The binder covered a patch of an ester cyclase from Natrialbaceae where a helical stretch, several β-strands and their neighbouring loops present a mix of hydrophobic and charged side chains. The binder was a nanobody (VHH), numbered here sequentially along the chain rather than by an antibody scheme.

Target sequence: MDEDMTFSDPLTEVEGLDDYKDLMRGRLSALPDTDAEFHEIVAEDDVVVVHFTYRGTHEGEYKGIEPTGNKVEGTAVMIDRLKDGKIVERTEEFDTLSWFQQLGVNPAEI

Starting nanobody: DVQLQESGGGLVQAGGSLRLSCAASGSTYSIIEMGWWRQAPGKEREFVARIFADRLTDLADSVKGRFTISIDSAENTLALQMNRLKPEDTAVYYCFAAFFLEYWGQGTQVTVSS

Modelled complex:
């Protein structure tokens, strides 16, 4: 991953590898049993797209939400742009409504 | 966490071959990419080869036709077959694994004498 990489998902935008790592470590700390099942992987030119199912258990604080013990599962798409073999831009898309409902959060109050 | 251990480095004459291996331990559930990077003295680490979970492979132009990346199913290890080695291939070779985060091995020295 490039040191100046950018990351975005529907909830968060980050510039820089250190901030990206902090975000991912926080997410993996909140769902320490996170697992991914890969469905499709497509690459063309400098772009790689991954379609996968994520699974985990909400056991740590995430974005101010105290752990619920709930199991979560959903699908996501990750889109990477590469340069010189390094990820310079990563975009992740997933259903935020489903995500918050599984965490027991009222999406209307967000 | 994922722990990576390289082996198979050493000294070889130009035109020779080496096979590097990388064993992964710990949780590998969230790993989609495995590969090899190298660092020569005084240079930045550079991409060599990668393989995605579905066997989609990518190699740096400088090693195409000489290097082959594979997963050894009998040993459950990542391998890099390096043929027709050149002095310019002299470097520390690092095993690499990634998805959400990236993980690195400690590196193995490959030295190609002319």
């Amino acid at each position: 991953m490039d040191e100046d990489m950018t990351f975005s998902d529907p909830l968060t935008e980050v510039e820089g590898l250190d901030d990206y790592k902090d975000l991912m470590r926080g997410r993996l700390s909140a769902l320490p049993d996170t697992d991914a099942e890969f469905h499709e992987i497509v690459a063309e030119d400098d772009v790689v797209v991954v379609h996968f199912t994520y699974r985990g258990t909400h056991e740590g604080e995430y974005k101010g939400i105290e752990p619920t013990g709930n199991k979560v599962e959903g699908t996501a798409v990750m889109i990477d742009r590469l340069k010189d073999g390094k990820i310079v831009e990563r975009t992740e898309e997933f259903d935020t409504l489903s995500w918050f409902q599984q965490l027991g959060v009222n999406p209307a109050e967000i | 966490d994922v722990q990576l251990q390289e082996s198979g480095g050493g000294l070889v004459q130009a035109g020779g071959s080496l096979r590097l291996s990388c064993a992964a331990s710990g949780s590998t559930y969230s790993i989609i990419e495995m590969g090899w990077w190298r660092q020569a003295p005084g240079k930045e680490r550079e991409f060599v080869a990668r393989i995605f979970a579905d066997r989609l492979t990518d190699l740096a132009d400088s090693v195409k036709g000489r290097f082959t990346i594979s997963i050894d199913s009998a040993e459950n290890t990542l391998a890099l077959q390096m043929n027709r080695l050149k002095p310019e291939d002299t470097a520390v070779y690092y095993c690499f694994a990634a998805f959400f985060l990236e993980y690195w091995g400690q590196g193995t020295q490959v030295t190609v004498s002319s």

Nothing here was measured: the structures were computed, and every statement about binding is a prediction.

In the starting model, the nanobody's CDR3 reached the target's helix at Y20, K21, M24 and L28, along with strand residues A36, F38, F52, M78 and R90 and the N-terminal M1. CDR1 and CDR2 lay against the strands, while framework residues W37 and F47 rested on the target's G85 loop. In each round, a script made one or two substitutions in the current lead, the best design up to that point.

## Round 1: S30->K and E102->W

Together, S30->K in CDR1 and E102->W in CDR3 lowered the predicted affinity. Serine had only grazed the target's T34, D35 and A36, whereas lysine formed a salt bridge with D35. Tryptophan spread over target M1, L17, Y20 and K21 but gave up glutamate's hydrogen bond to the M1 backbone. That loss may have outweighed the new contacts, though the two effects could not be separated. Neither substitution was kept.

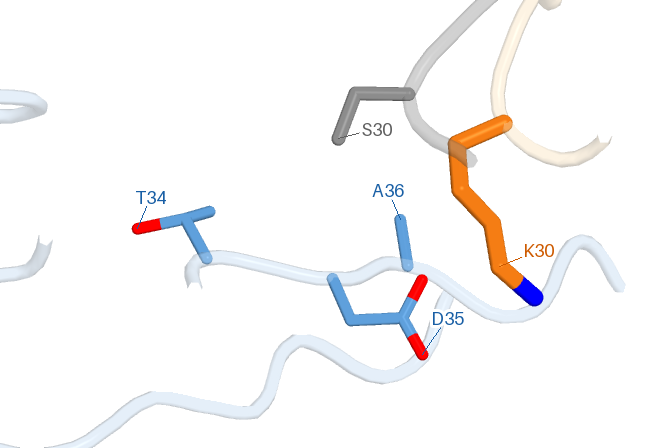
S30->K near target T34, D35 and A36, with the old side chain in gray, the new one in orange and target residues in blue. Only one of the repeated predictions is pictured each time, with dashes for its possible hydrogen bonds; the text counts only contacts that most of the models share.

## Round 2: S30->Y and L101->V

Relative to the current lead, S30->Y with L101->V in CDR3 was predicted to bind far worse. Leucine had packed against K21, M24 and L28 of the target helix, but the shorter valine reached only M24. Tyrosine brushed target L28, T34, D35, A36 and F38 without settling against any. Poorer helix coverage and unproductive bulk could both have contributed, and the pair was dropped.

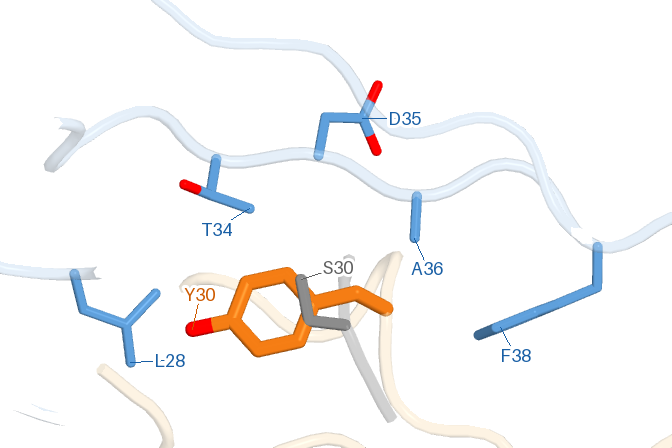
S30->Y with target L28, T34, D35, A36 and F38.

## Round 3: L101->R

Introduced alone, L101->R was a large setback for predicted binding. Where leucine had sat against target K21, M24 and L28, the arginine variant could not be placed with confidence. A positive charge is plausibly a poor match for a hydrophobic patch flanked by the target's own K21 and R25. Leucine stayed.

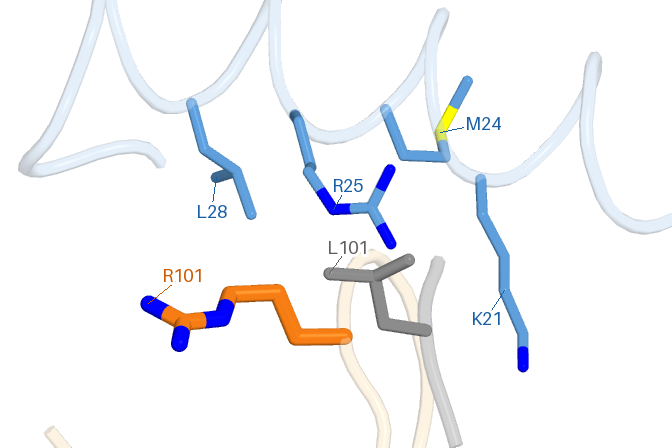
L101->R with target K21, M24, R25 and L28.

## Round 4: E102->Y

E102->Y seemed to diminish the modelled affinity. Tyrosine lay against target M1, L17 and K21 and hydrogen-bonded to K21, while binder R55 picked up a hydrogen bond to the target's F38 backbone. As with tryptophan, however, the bond to the M1 backbone disappeared. Glutamate's polar contact or its charge apparently counted for more than added aromatic surface, and it was retained.

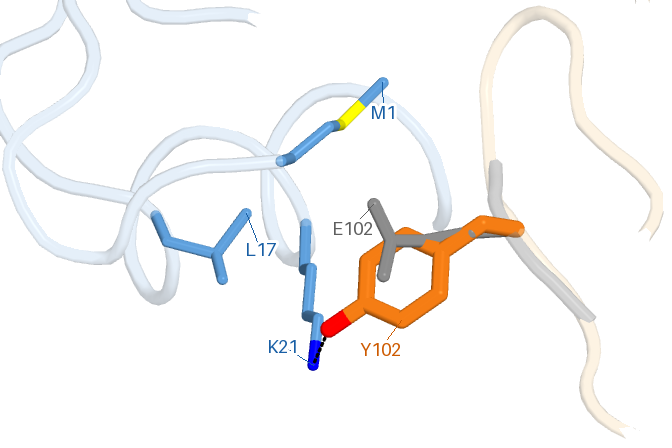
E102->Y with target M1, L17 and K21.

## Round 5: D54->N

The D54->N variant, altered in CDR2, was expected to bind more strongly than the current lead. Aspartate had made no lasting contact, but asparagine packed against target I41 and hydrogen-bonded to its backbone. Nearby, binder A53 gained contact with target F38, and binder L56 with A43. An amide can donate a hydrogen bond, which a carboxylate cannot, and is easier to bury, probably letting the loop settle against the strand. This variant became the current lead.

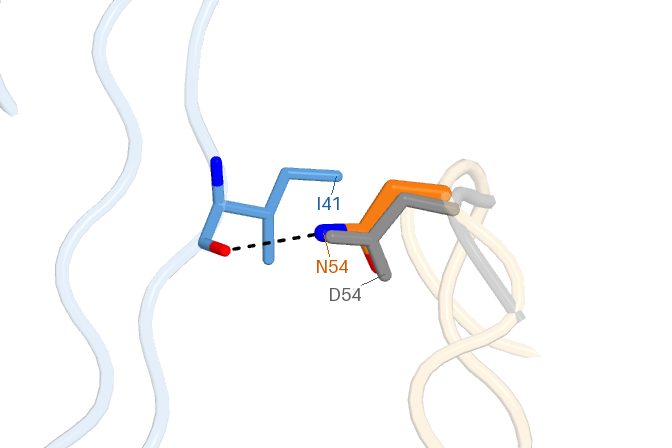
D54->N beside target I41.

## Round 6: F52->S and F99->Y

Combining F52->S in CDR2 with F99->Y in CDR3 left the predicted affinity far lower. Binder F52 had covered target I41, A43 and V48, and F99 had nestled among target A36, F38, F52 and M78. With both replaced, no reliable binding arrangement emerged. Serine removed a hydrophobic ring and tyrosine brought a hydroxyl to a nonpolar site, so either could have been responsible. Both phenylalanines stayed.

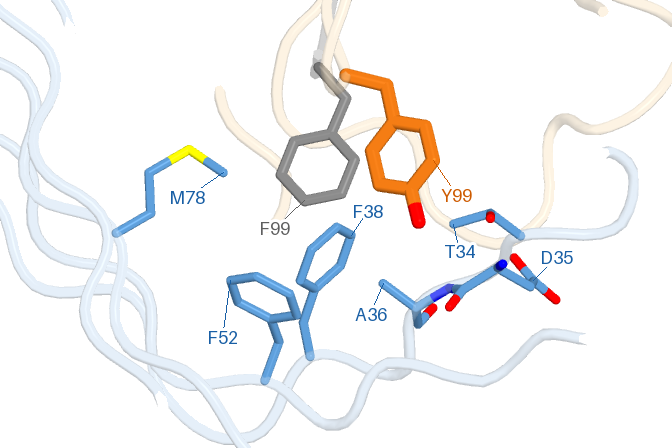
F99->Y with target T34, D35, A36, F38, F52 and M78.

## Round 7: I31->L and N54->D

Against the current lead, I31->L in CDR1 with N54->D was computed to bind worse. Leucine, like isoleucine, only skimmed target F38. Restoring aspartate removed the hydrogen bond and packing at target I41, and binder F52 and A53 lost their contacts with I41 and F38, respectively. Binder R55 and F100 gained packing, evidently without compensating. Given round 5, the reversion was the likelier cause, and the pair was discarded.

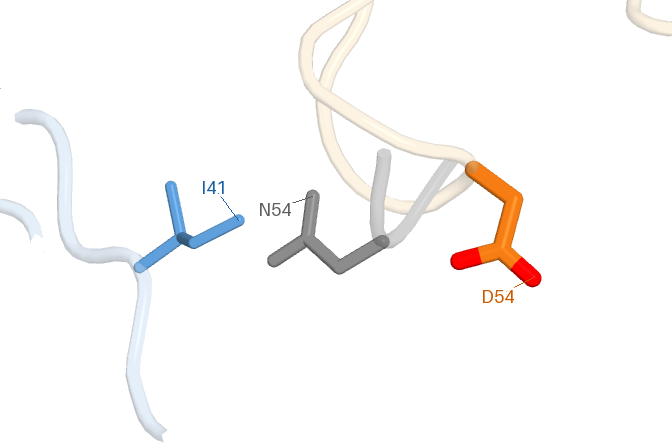
N54->D beside target I41.

## Round 8: F99->W

In this binder, F99->W was a setback for predicted binding. Tryptophan preserved the backbone hydrogen bond to target R90 and the packing against A36, F38 and F52, but lost M78. The neighbouring binder residue F100 also came away from target F52. The larger ring perhaps fitted less well in a site that already suited phenylalanine, which was kept.

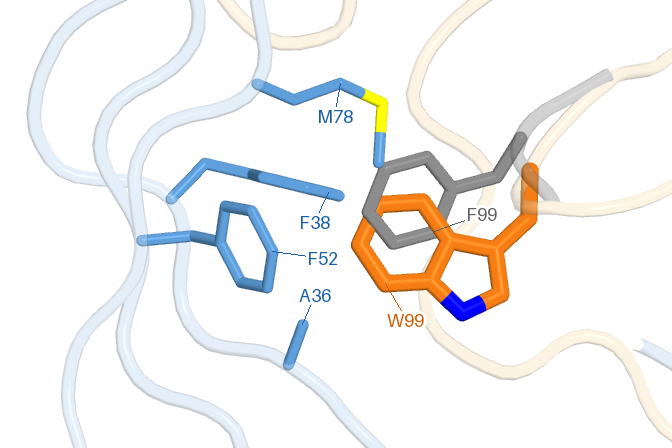
F99->W among target A36, F38, F52 and M78.

## Round 9: N54->R

N54->R appeared to diminish the computed affinity sharply. Arginine found no steady partner, forfeiting asparagine's hold on target I41. Contacts shifted elsewhere too: binder A53 and R55 moved onto I41 and Y29 onto T34, while I32 lost I41 and F100 lost target F52. With both charged alternatives faring worse, a compact neutral amide looked the best match here, and N54 remained.

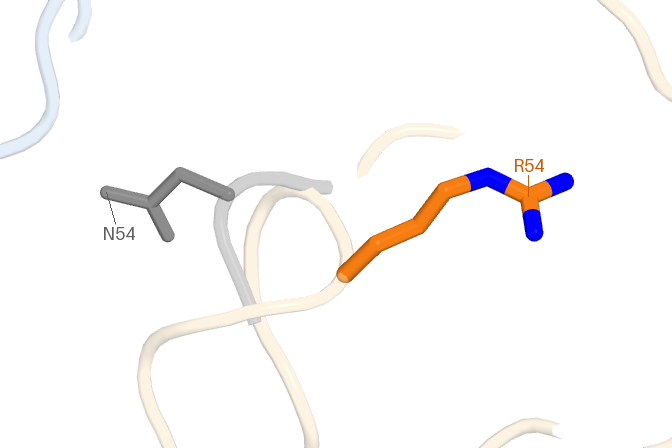
N54->R, with the old binder laid onto the new pose and no target residue close enough to be drawn.

## Round 10: Y29->S and A53->V

The variant carrying Y29->S in CDR1 and A53->V in CDR2 was predicted to bind more strongly than the current lead. Tyrosine had scarcely reached target T34, whereas serine hydrogen-bonded to D35. Valine continued alanine's packing against target F38 with a larger nonpolar side chain. Binder S30 also gained a hydrogen bond to the T34 backbone, and F100 reached target M78. Less bulk may have let CDR1 approach more closely, but neither substitution was tested alone. Both entered the current lead.

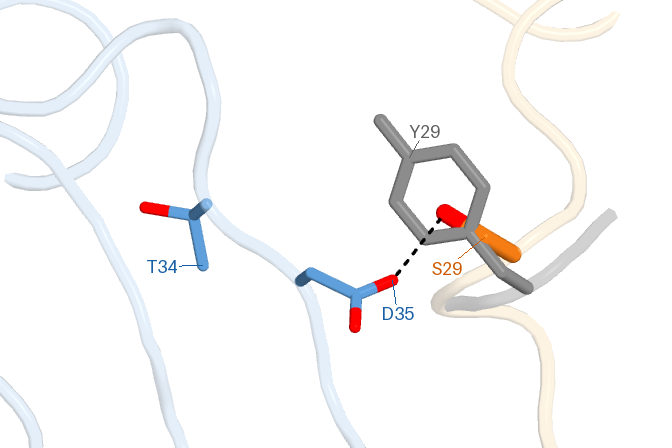
Y29->S near target T34 and D35.

## Round 11: R55->G

It would seem that R55->G, in CDR2, left the predicted affinity about where it was. Neither arginine nor glycine made a persistent contact with the target, which suggests that this side chain contributed little to the interface. With nothing gained, the current lead kept R55.

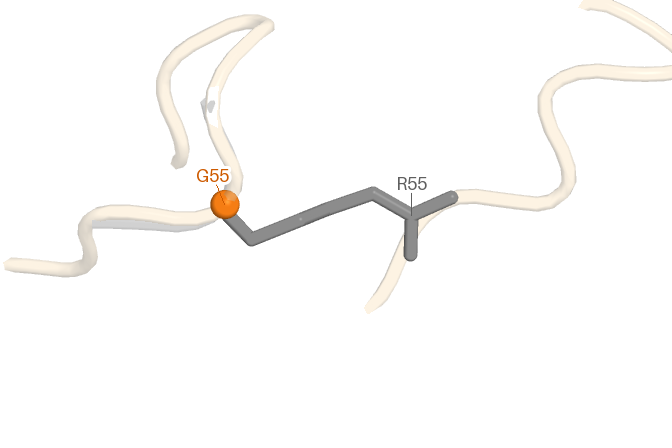
R55->G, with no target residue close enough to be drawn.

## Round 12: R50->K and E102->P

Relative to the current lead, R50->K in CDR2 with E102->P was expected to bind worse. Arginine had rested on target G85 and hydrogen-bonded to its backbone, while the shorter lysine merely grazed L82. Proline packed against target M1 and K21 but could not replace glutamate's bond to the M1 backbone. Each substitution thus removed a polar anchor, and either might explain the decline. Neither was carried forward.

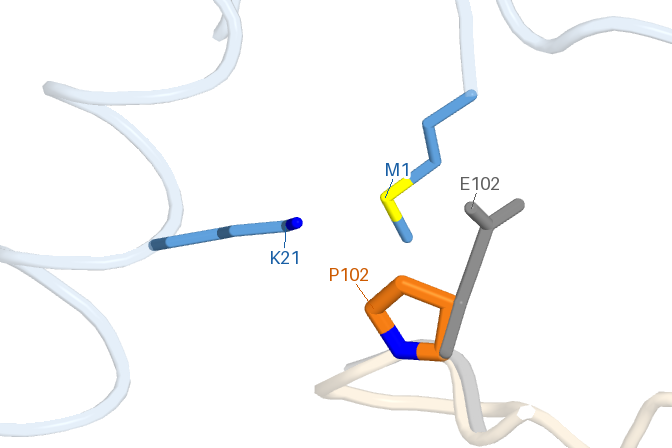
E102->P with target M1 and K21.

## Round 13: S30->Y and F99->W

Introduced together, S30->Y and F99->W were a large setback for modelled binding. Binder S30 by now hydrogen-bonded to the backbone of target T34 and A36. Tyrosine lost those bonds, hardly reaching T34, and binder S29 lost its bond to D35. Tryptophan kept all of phenylalanine's partners this time, including M78. Since F99->W alone had cost less in an earlier lead, disruption of CDR1 probably added to the penalty. The pair was rejected.

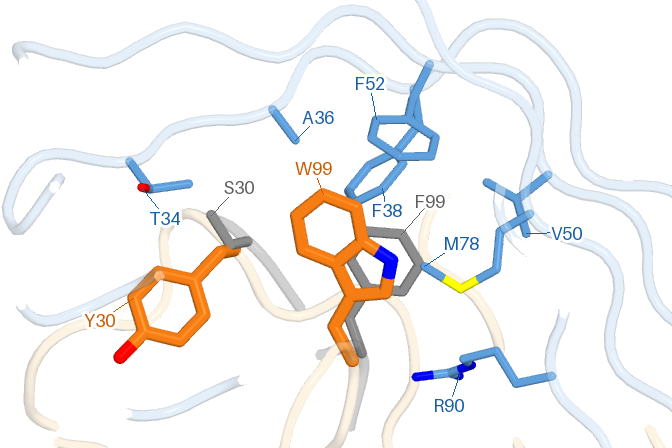
F99->W and S30->Y with target T34, A36, F38, V50, F52, M78 and R90.

## Round 14: L101->R and E102->N

L101->R with E102->N seemed to reduce the predicted affinity greatly. The current lead had packed L101 against the target helix and bonded E102 to target M1, but this variant yielded no trustworthy pose. L101->R had done the same on its own, so little could be inferred about asparagine. The lead was unchanged.

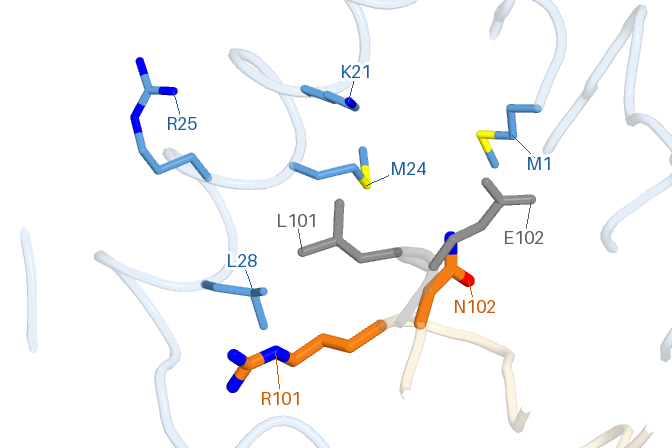
L101->R and E102->N with target M1, K21, M24, R25 and L28.

## Round 15: L56->I

The L56->I variant, altered in CDR2, was computed to bind on par with the current lead. Leucine had packed against target A43, while isoleucine made only glancing contact with I41 and A43. That looser contact carried no evident cost, suggesting a peripheral position that tolerated either shape. L56 was retained.

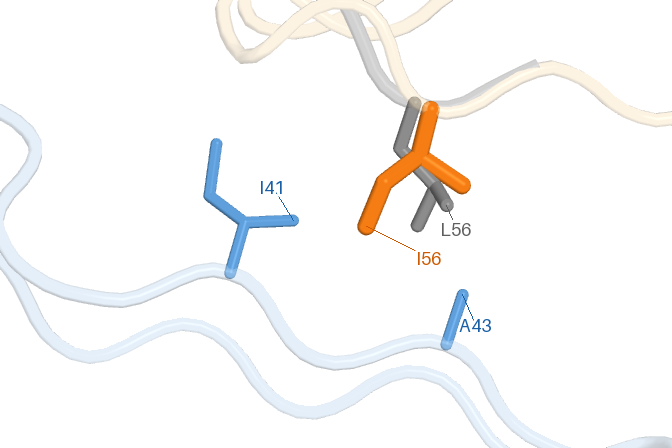
L56->I near target I41 and A43.

## Round 16: F99->M and L101->R

Pairing F99->M with L101->R left the predicted affinity much lower. Methionine maintained the backbone bond to target R90 and packed against F38, F52 and M78, but missed A36. Arginine could be placed this time, yet of leucine's helix partners it kept only L28. Binder L56 also lost target A43, and F100 lost M78. Arginine's earlier results made it the likely main cause, leaving methionine's own effect unresolved. Neither was adopted.

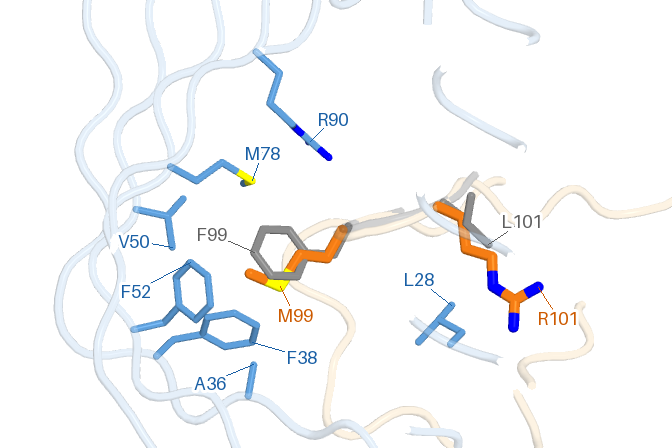
F99->M and L101->R with target L28, A36, F38, V50, F52, M78 and R90.

## Round 17: I32->Y

Compared with the current lead, I32->Y in CDR1 was predicted to bind worse. Isoleucine had packed against target F38, I41 and V50. Tyrosine kept F38 and reached D80 with a hydrogen bond, but left the other two uncovered. The new polar contact apparently did not repay the lost hydrophobic fit, so I32 stayed.

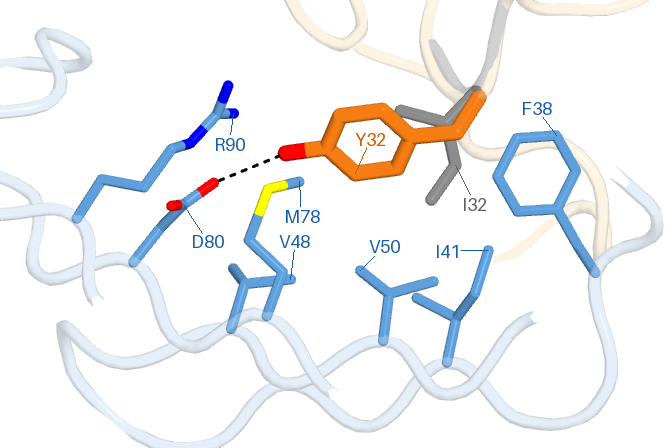
I32->Y with target F38, I41, V48, V50, M78, D80 and R90.

## The resulting design

The best design overall came from round 10 and carried Y29->S, A53->V and D54->N. It was predicted to bind far better than the starting nanobody, with a confidently modelled interface.

Final nanobody: DVQLQESGGGLVQAGGSLRLSCAASGSTSSIIEMGWWRQAPGKEREFVARIFVNRLTDLADSVKGRFTISIDSAENTLALQMNRLKPEDTAVYYCFAAFFLEYWGQGTQVTVSS

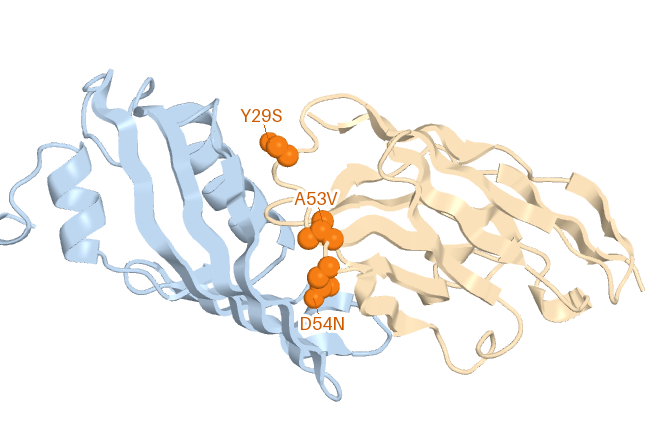
The whole final complex, with the target in pale blue, the binder in pale orange and the side chains that differ from the start as orange spheres.

## What this target wants from a binder

The predictions favored a well-fitted hydrophobic centre. Binder F99 packed among target A36, F38, F52 and M78, L101 covered K21, M24 and L28 on the helix, and I32 lay across F38, I41 and V50. Binder F100 bridged the helix and strands, and W37 and F47 rested on the G85 loop, though these three were never varied.

Around that centre, the models preferred polar groups able to reach the target's backbone: N54 to I41, E102 to M1, S30 to T34 and A36, and R50 to G85. The evidence was most direct for the neutral amide at 54 and the glutamate at 102. Support for S29, S30, R50, the binder's F52 and V53 came only from paired substitutions. Positions 55 and 56 tolerated the replacements tried.

The predictions argued against arginine at 101, aspartate or arginine at 54, and larger aromatic side chains at 32, 99 or 102. Both designs with tyrosine at 30 also fared badly. A new hydrogen bond or salt bridge did not ensure better predicted binding, and the improved designs were those that added contacts along the target's strands while preserving the existing packing and backbone anchors.